# Reshaping an antibody against an acyl carrier protein

The starting design is an antibody Fv modelled against an acyl carrier protein from Nocardiaceae. The structures and binding effects described here are all computed, never measured.

Target: MATQFTLEDLRRILREGSGDSAGLDGDFAEIEFETLGYESLALLETTSRIKREFGVTLDDDAVVAATTPQQLVDLVNTALLADAQAP

Starting design: VH: EVQLVQSGAEVKKPGASVKVSCKASGYTFTTFLMYWVRQAPGQGLEWIGEIFPNNLDTNFNEKFKSRATLTVDTSTSTAYLELSSLRSEDTAVYYCARGGIHEYWGQGTLVTVSS VL: DIQMTQSPSSLSASVGDRVTITCKASQNIDSMLAWFQQKPGKAPKGLIYSASRLQSGVPSRFSGSGSGTDFTLTISSLQPEDFATYYCQQSFDDTWTFGQGTKVEIK

The predicted pose of the binder on its target:
Amino acid sequence: MATQFTLEDLRRILREGSGDSAGLDGDFAEIEFETLGYESLALLETTSRIKREFGVTLDDDAVVAATTPQQLVDLVNTALLADAQAP
Amino acid sequence: EVQLVQSGAEVKKPGASVKVSCKASGYTFTTFLMYWVRQAPGQGLEWIGEIFPNNLDTNFNEKFKSRATLTVDTSTSTAYLELSSLRSEDTAVYYCARGGIHEYWGQGTLVTVSS
Amino acid sequence: DIQMTQSPSSLSASVGDRVTITCKASQNIDSMLAWFQQKPGKAPKGLIYSASRLQSGVPSRFSGSGSGTDFTLTISSLQPEDFATYYCQQSFDDTWTFGQGTKVEIK
Repeated sequence: MATQFTLEDLRRILREGSGDSAGLDGDFAEIEFETLGYESLALLETTSRIKREFGVTLDDDAVVAATTPQQLVDLVNTALLADAQAP
Repeated sequence: EVQLVQSGAEVKKPGASVKVSCKASGYTFTTFLMYWVRQAPGQGLEWIGEIFPNNLDTNFNEKFKSRATLTVDTSTSTAYLELSSLRSEDTAVYYCARGGIHEYWGQGTLVTVSS
Repeated sequence: DIQMTQSPSSLSASVGDRVTITCKASQNIDSMLAWFQQKPGKAPKGLIYSASRLQSGVPSRFSGSGSGTDFTLTISSLQPEDFATYYCQQSFDDTWTFGQGTKVEIK
């Protein structure tokens, strides 16, 4: 509901920045980035795009700890939801 | 509610500096970037730069890079733009804006540079 | 610098009209394009981010489309409160740039 960053957003950003992977065509949420063929440099680029596009701050160590697409989506939405959850 | 409240209008002479403040409330200050935009009278919008309050990273429009400084004070949830070596063409309304899917803007600060 | 060119620079329209504003980037910016509305004496207001995603609270008569270099903002049925200046803005590189603006005036 208040979540504004989606797996579809991440799919798009990965394809645009780091190239396509056959594993992106299906349910990829729990497939590790390494298995999808995305290395650390590609994830740093993806994160940089997310920060600029969505205006959020993300800690690089937290991004590195997010090894699956769903974990990264959750990390970004935790930052975005801090706004919607404020009393 | 999210609010960005800027400092009041300034009148400066050429060569001086100005420091505009932007006090944020209603959200977690360190989770969203803050950026600055100006608008000269009758003109369009011009991006000055941005700061990420969590780690203090900055990016600048090259036009301003040598004269602009962006800082934050996280204890007061306040962002600052300092512009030095002012010229008459720096006369403009200066805005702070918070990034995010809910975008918020300050009310603007008129800076007038005149001899 | 990535240059953003809007068309038209101004237009006149009546309430109920469909209004289309275009924005062209000097290079590929993927979908990293936002649209803003500004009324005289007021701060800009975000309308669209990521080329096509509506900001919260923005009426559904506003829509955005495009990717790469060519982008469009559409107002499906212009309302009295929509007379304003509209700006596109790219966030693809470290130096964000705005288009020059499109003024939408009452006919």

Binder residues are marked HC (heavy chain) or LC (light chain); unmarked residues are the target's. Numbering is sequential along each chain.

The heavy chain makes backbone hydrogen bonds with Phe54, Gly55 and Thr57, where a target helix runs into a loop. The light chain meets charged helical residues, including Asp9, Glu16, Arg49 and Glu53. Each round modifies the parent sequence, the best design so far.

## Round 1

Quick pass on phenylalanine in place of HC Tyr27, isoleucine in place of HC Leu33, leucine in place of HC Gly100 and leucine in place of LC Arg53: predicted binding suffers. No reliable pose emerges. HC Gly100 bonds to Phe54 backbone to backbone, so a side chain there may crowd the target.

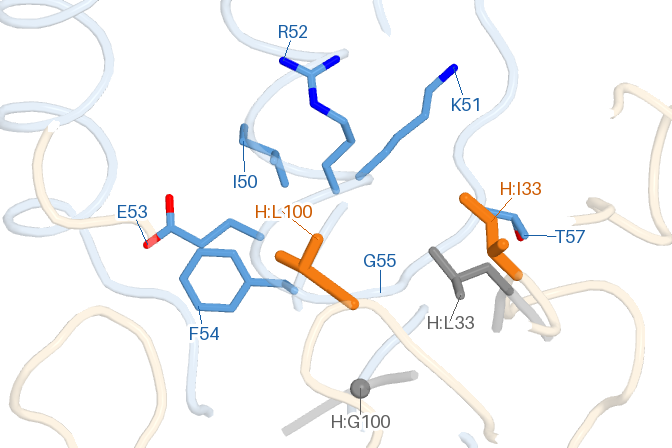
HC Leu100 and Ile33 overlaid on the parent's pose near Phe54 and Gly55, with old side chains gray, new ones orange and target residues blue. Dashes in these pictures mark polar contacts in a single prediction; a bond that most other predictions lack is treated as absent in the text.

## Round 2

Introduced together, tyrosine in place of HC Phe32, leucine in place of LC Asp30 and tyrosine in place of LC Arg53 are a predicted setback. The placement is uncertain. HC Phe32 rests against Val56 and Leu80, greasy neighbours that may not welcome a hydroxyl.

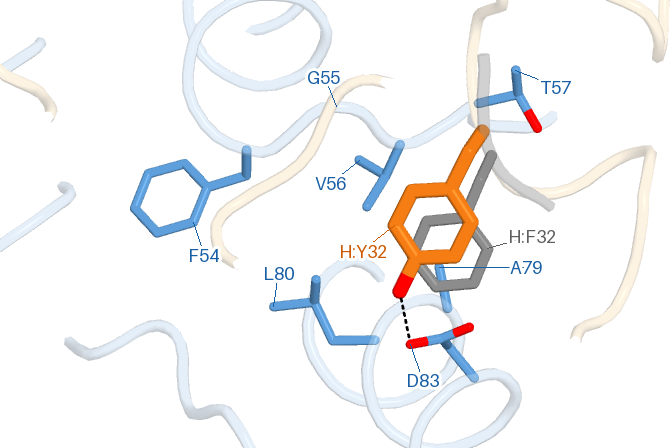
Tyrosine in place of HC Phe32, near Val56 and Leu80.

## Round 3

Let's talk about serine in place of HC Gly26, glutamate in place of HC Thr31, tyrosine in place of HC Phe32 and arginine in place of LC Ser91. They hurt modelled binding, leaving no trustworthy pose. LC Ser91 hydrogen-bonds to Arg52 through its backbone, so arginine could bring like charges together.

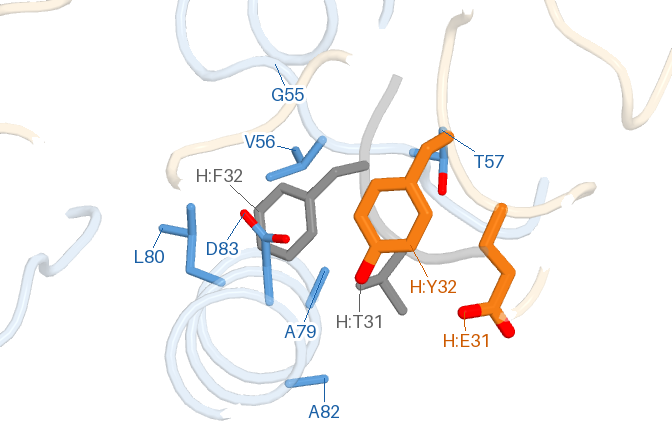
HC Tyr32 and Glu31 near Thr57, Leu80 and Asp83.

## Round 4

For predicted binding, isoleucine in place of HC Thr31, aspartate in place of HC Asn54, asparagine in place of LC Ser50 and lysine in place of LC Arg53 are jointly detrimental. The original residues touch Thr57, Glu53 and Asp9, but with the docking unresolved, the cause is unclear.

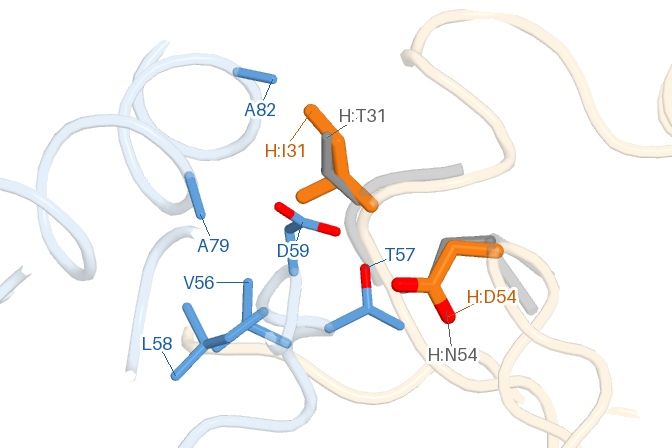
HC Ile31 and Asp54 near Thr57.

## Round 5

With tyrosine in place of HC Thr28, leucine in place of HC Phe52 and aspartate in place of LC Ser50, the computed effect is unfavorable. No dependable pose forms. Aspartate may repel Glu53, the serine's hydrogen-bond partner, while leucine offers Lys51 and Thr57 less surface.

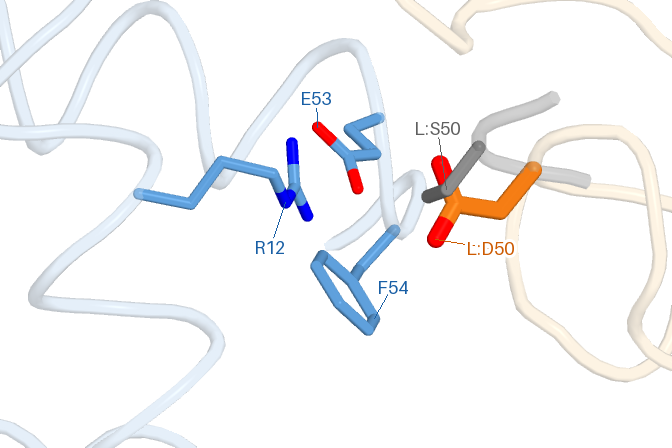
LC Asp50 near Glu53.

## Round 6

Quick pass on tryptophan in place of HC Phe52 and arginine in place of HC Gly99: predicted binding improves greatly. Phenylalanine touched Lys51 and Thr57; the broader tryptophan covers Gly55, Val56 and Thr57. Arginine also settles against Gly55, whose lack of a side chain plausibly lets both come close. The pair shares the credit and enters the parent sequence.

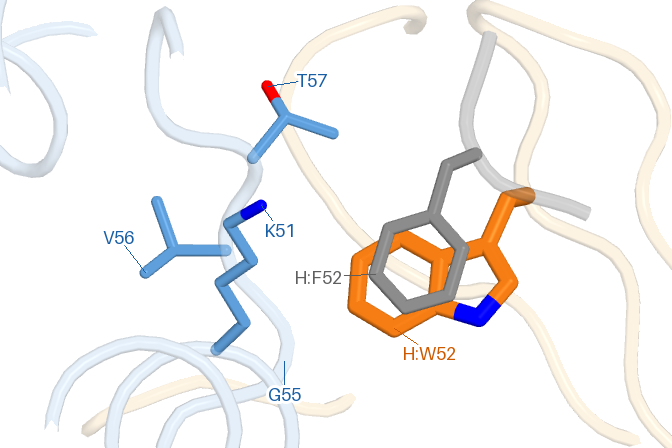
HC Trp52 beside Gly55, Val56 and Thr57.

## Round 7

Introduced together, leucine in place of HC Phe32, serine in place of HC Trp52 and asparagine in place of LC Met32 are a major predicted setback. Leucine keeps Val56 but loses Leu80, Ala82 and Asp83. Serine hydrogen-bonds to Lys51 but gives up Gly55 and Val56. Asparagine only grazes the Arg49–Glu53 patch that methionine covered. Lost packing is the likely cost.

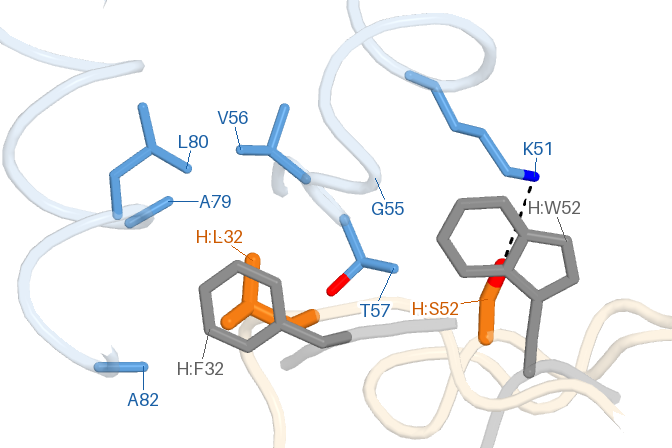
HC Leu32 and Ser52 near Lys51, Val56 and Leu80.

## Round 8

Let's talk about valine in place of HC Leu33, histidine in place of HC Arg98, tyrosine in place of LC Arg53 and alanine in place of LC Ser91. Modelled binding hardly changes, and the parent sequence stays. Valine preserves the Gly55 backbone bond, and histidine trades the Asp83 salt bridge for a hydrogen bond. The LC replacements lose the Asp9 salt bridge and a bond to Arg52, suggesting neither is essential.

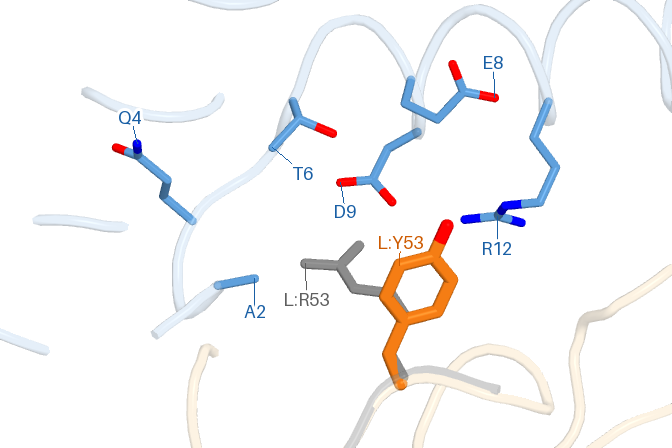
LC Tyr53 near Glu8, Asp9 and Arg12.

## Round 9

For predicted binding, histidine in place of HC Asn54, serine in place of HC Glu103, leucine in place of LC Asp30 and tyrosine in place of LC Phe92 are beneficial. Leucine sacrifices a salt bridge to Arg49 but removes a negative charge beside Glu16, which may explain the gain. Histidine keeps the Thr57 contact, and the other two make no lasting contact. All four carry forward.

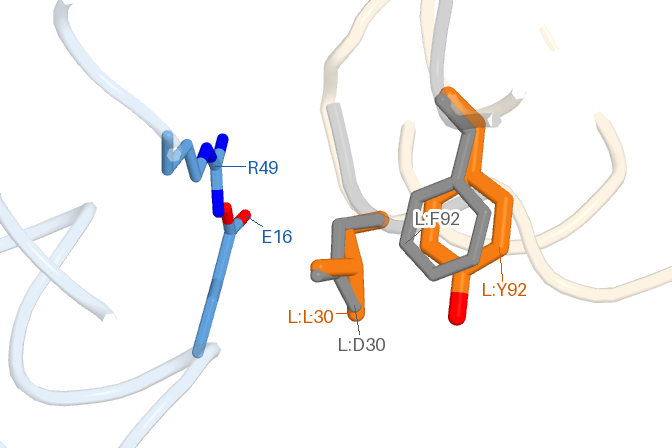
LC Leu30 and Tyr92 with Glu16 and Arg49.

## Round 10

With phenylalanine in place of HC Thr31, proline in place of HC Gly100, phenylalanine in place of LC Leu54 and arginine in place of LC Ser56, the computed effect is strongly unfavorable. Proline, which has no amide hydrogen, touches Glu53 and Phe54 but loses glycine's backbone bond, making it a likely culprit. HC Phe31 keeps one of two Thr57 bonds, while the LC replacements are peripheral.

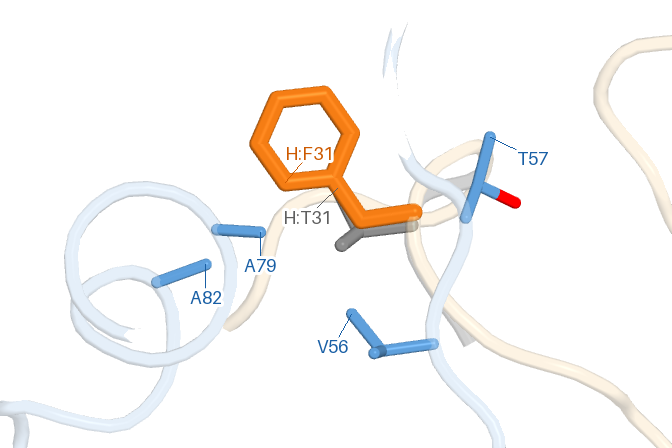
HC Phe31 near Thr57 and Ala82.

## Round 11

Quick pass on glutamate in place of HC His102, glutamate in place of LC Gln55 and isoleucine in place of LC Trp96: predicted binding improves, and all three are kept. Both glutamates merely brush Thr3, and isoleucine loosens tryptophan's contact with Arg52. LC Met32 and HC Arg99 regain packing against Arg52 and Gly55, respectively, but the contacts don't clearly explain the gain.

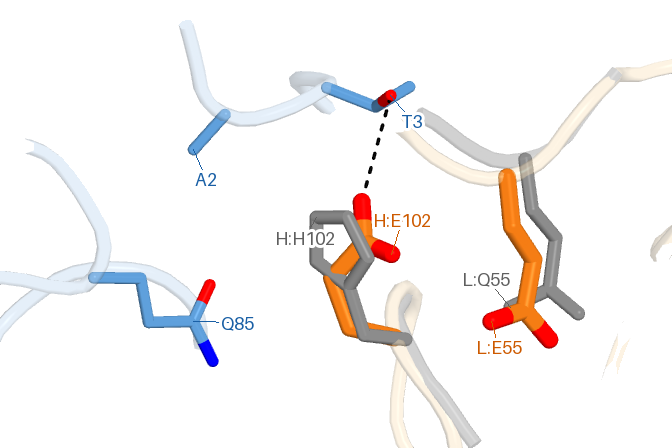
HC Glu102 and LC Glu55 near Thr3.

## Round 12

Introduced together, isoleucine in place of HC Leu33, phenylalanine in place of HC Tyr104 and phenylalanine in place of LC Ser50 are a severe predicted setback. No credible pose remains. A ring at LC position 50 cannot reproduce serine's hydrogen bond to Glu53 and may not fit.

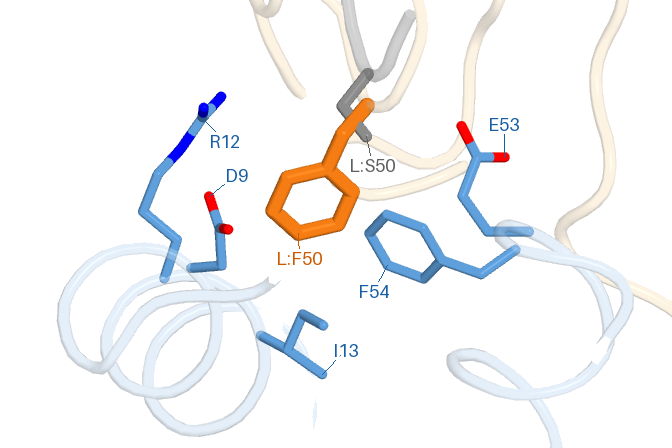
LC Phe50 near Arg12, Glu53 and Phe54.

## Round 13

Let's talk about threonine in place of HC Phe32, threonine in place of HC Tyr104 and asparagine in place of LC Met32. They hurt modelled binding badly. The antibody docks differently, with HC Thr32 at Glu45 and LC Asn32 at Leu58 and Asp60. Small polar residues apparently cannot preserve the packing against Val56, Leu80 and the Arg49–Glu53 patch.

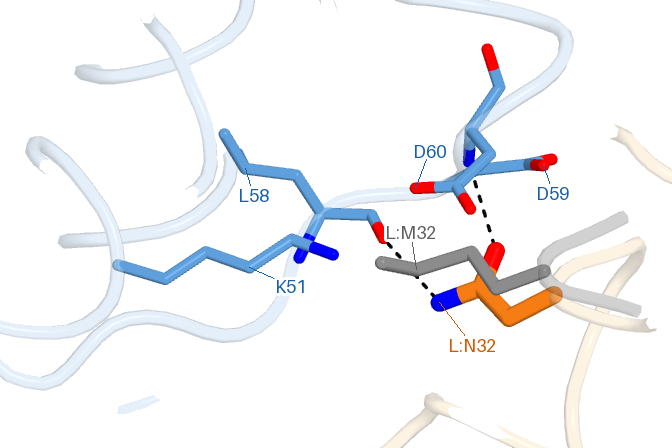
LC Asn32 near Leu58 and Asp60, with the old binder laid onto the new pose.

## Round 14

For predicted binding, serine in place of LC Arg53 and asparagine in place of LC Ser56 are neutral, so the parent sequence stands. The Asp9 salt bridge and a hydrogen bond to the Met1 backbone both disappear, suggesting these contacts contribute little.

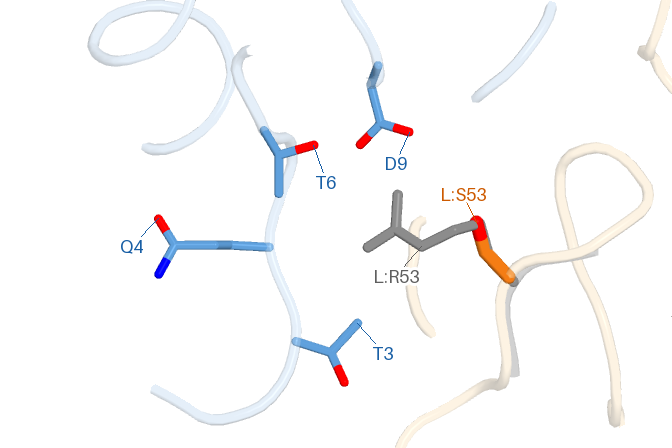
LC Ser53 near Asp9.

## Round 15

With phenylalanine in place of HC Trp52, phenylalanine in place of LC Ser31, arginine in place of LC Met32 and tryptophan in place of LC Ile96, the computed effect is sharply unfavorable. The binder relocates, with LC Arg32 pairing with Asp74. At the original site, that arginine might be repelled by Arg49 and Arg52, and LC Phe31 could not keep serine's bond to Glu16.

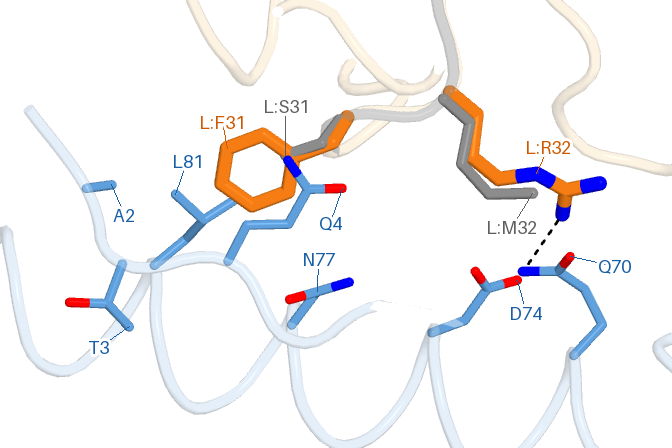
LC Phe31 and Arg32 near Gln4, Asp74 and Leu81, with the old binder laid onto the new pose.

## Round 16

Quick pass on phenylalanine in place of HC Gly100, glutamate in place of HC Ile101, threonine in place of LC Ser31 and isoleucine in place of LC Thr95: predicted binding falls steeply. No convincing pose survives. Phenylalanine probably obstructs the close backbone approach to Phe54, while glutamate puts a charge where isoleucine nestled against Phe54 and Leu80.

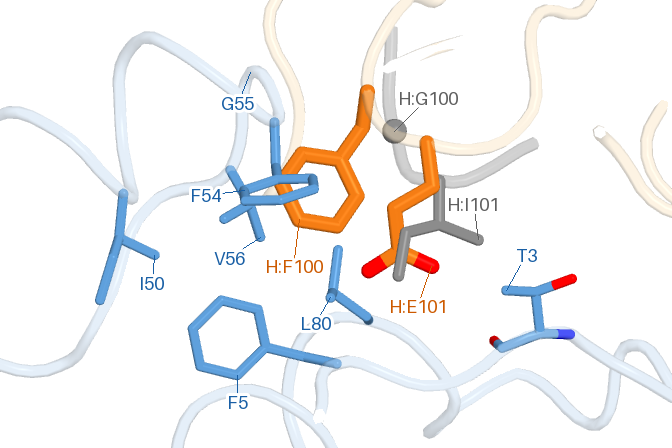
HC Glu101 and Phe100 overlaid on the parent's pose near Phe54 and Leu80.

## What this target wants

The best design comes from round 11 and retains the replacements from rounds 6 and 9. It has a confidently modelled interface and far better predicted binding than the start.

Final design: VH: EVQLVQSGAEVKKPGASVKVSCKASGYTFTTFLMYWVRQAPGQGLEWIGEIWPHNLDTNFNEKFKSRATLTVDTSTSTAYLELSSLRSEDTAVYYCARRGIESYWGQGTLVTVSS VL: DIQMTQSPSSLSASVGDRVTITCKASQNILSMLAWFQQKPGKAPKGLIYSASRLESGVPSRFSGSGSGTDFTLTISSLQPEDFATYYCQQSYDDTITFGQGTKVEIK

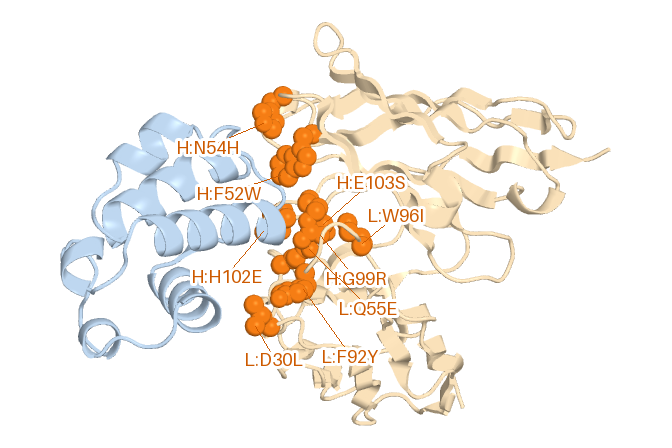
The whole final complex, with the target pale blue, the binder pale orange and changed side chains as orange spheres.

Because replacements came in groups, individual preferences are inferences. The predictions favor a close fit to the Phe54–Thr57 stretch: backbone bonds from HC Thr31, Leu33 and Gly100, covered by large side chains at HC Trp52 and Arg99. They also favor hydrophobic HC Phe32 and Ile101 against Leu80.

On the light chain, they favor uncharged Leu30 near Glu16, methionine at position 32 across Arg49, Arg52 and Glu53, and small hydrogen-bonding serines at 31 and 50. The salt bridge from LC Arg53 appears optional.

The models argue against replacing HC Gly100, HC Phe32, LC Met32 or LC Ser50, shrinking HC Trp52, or putting a charge at HC position 101.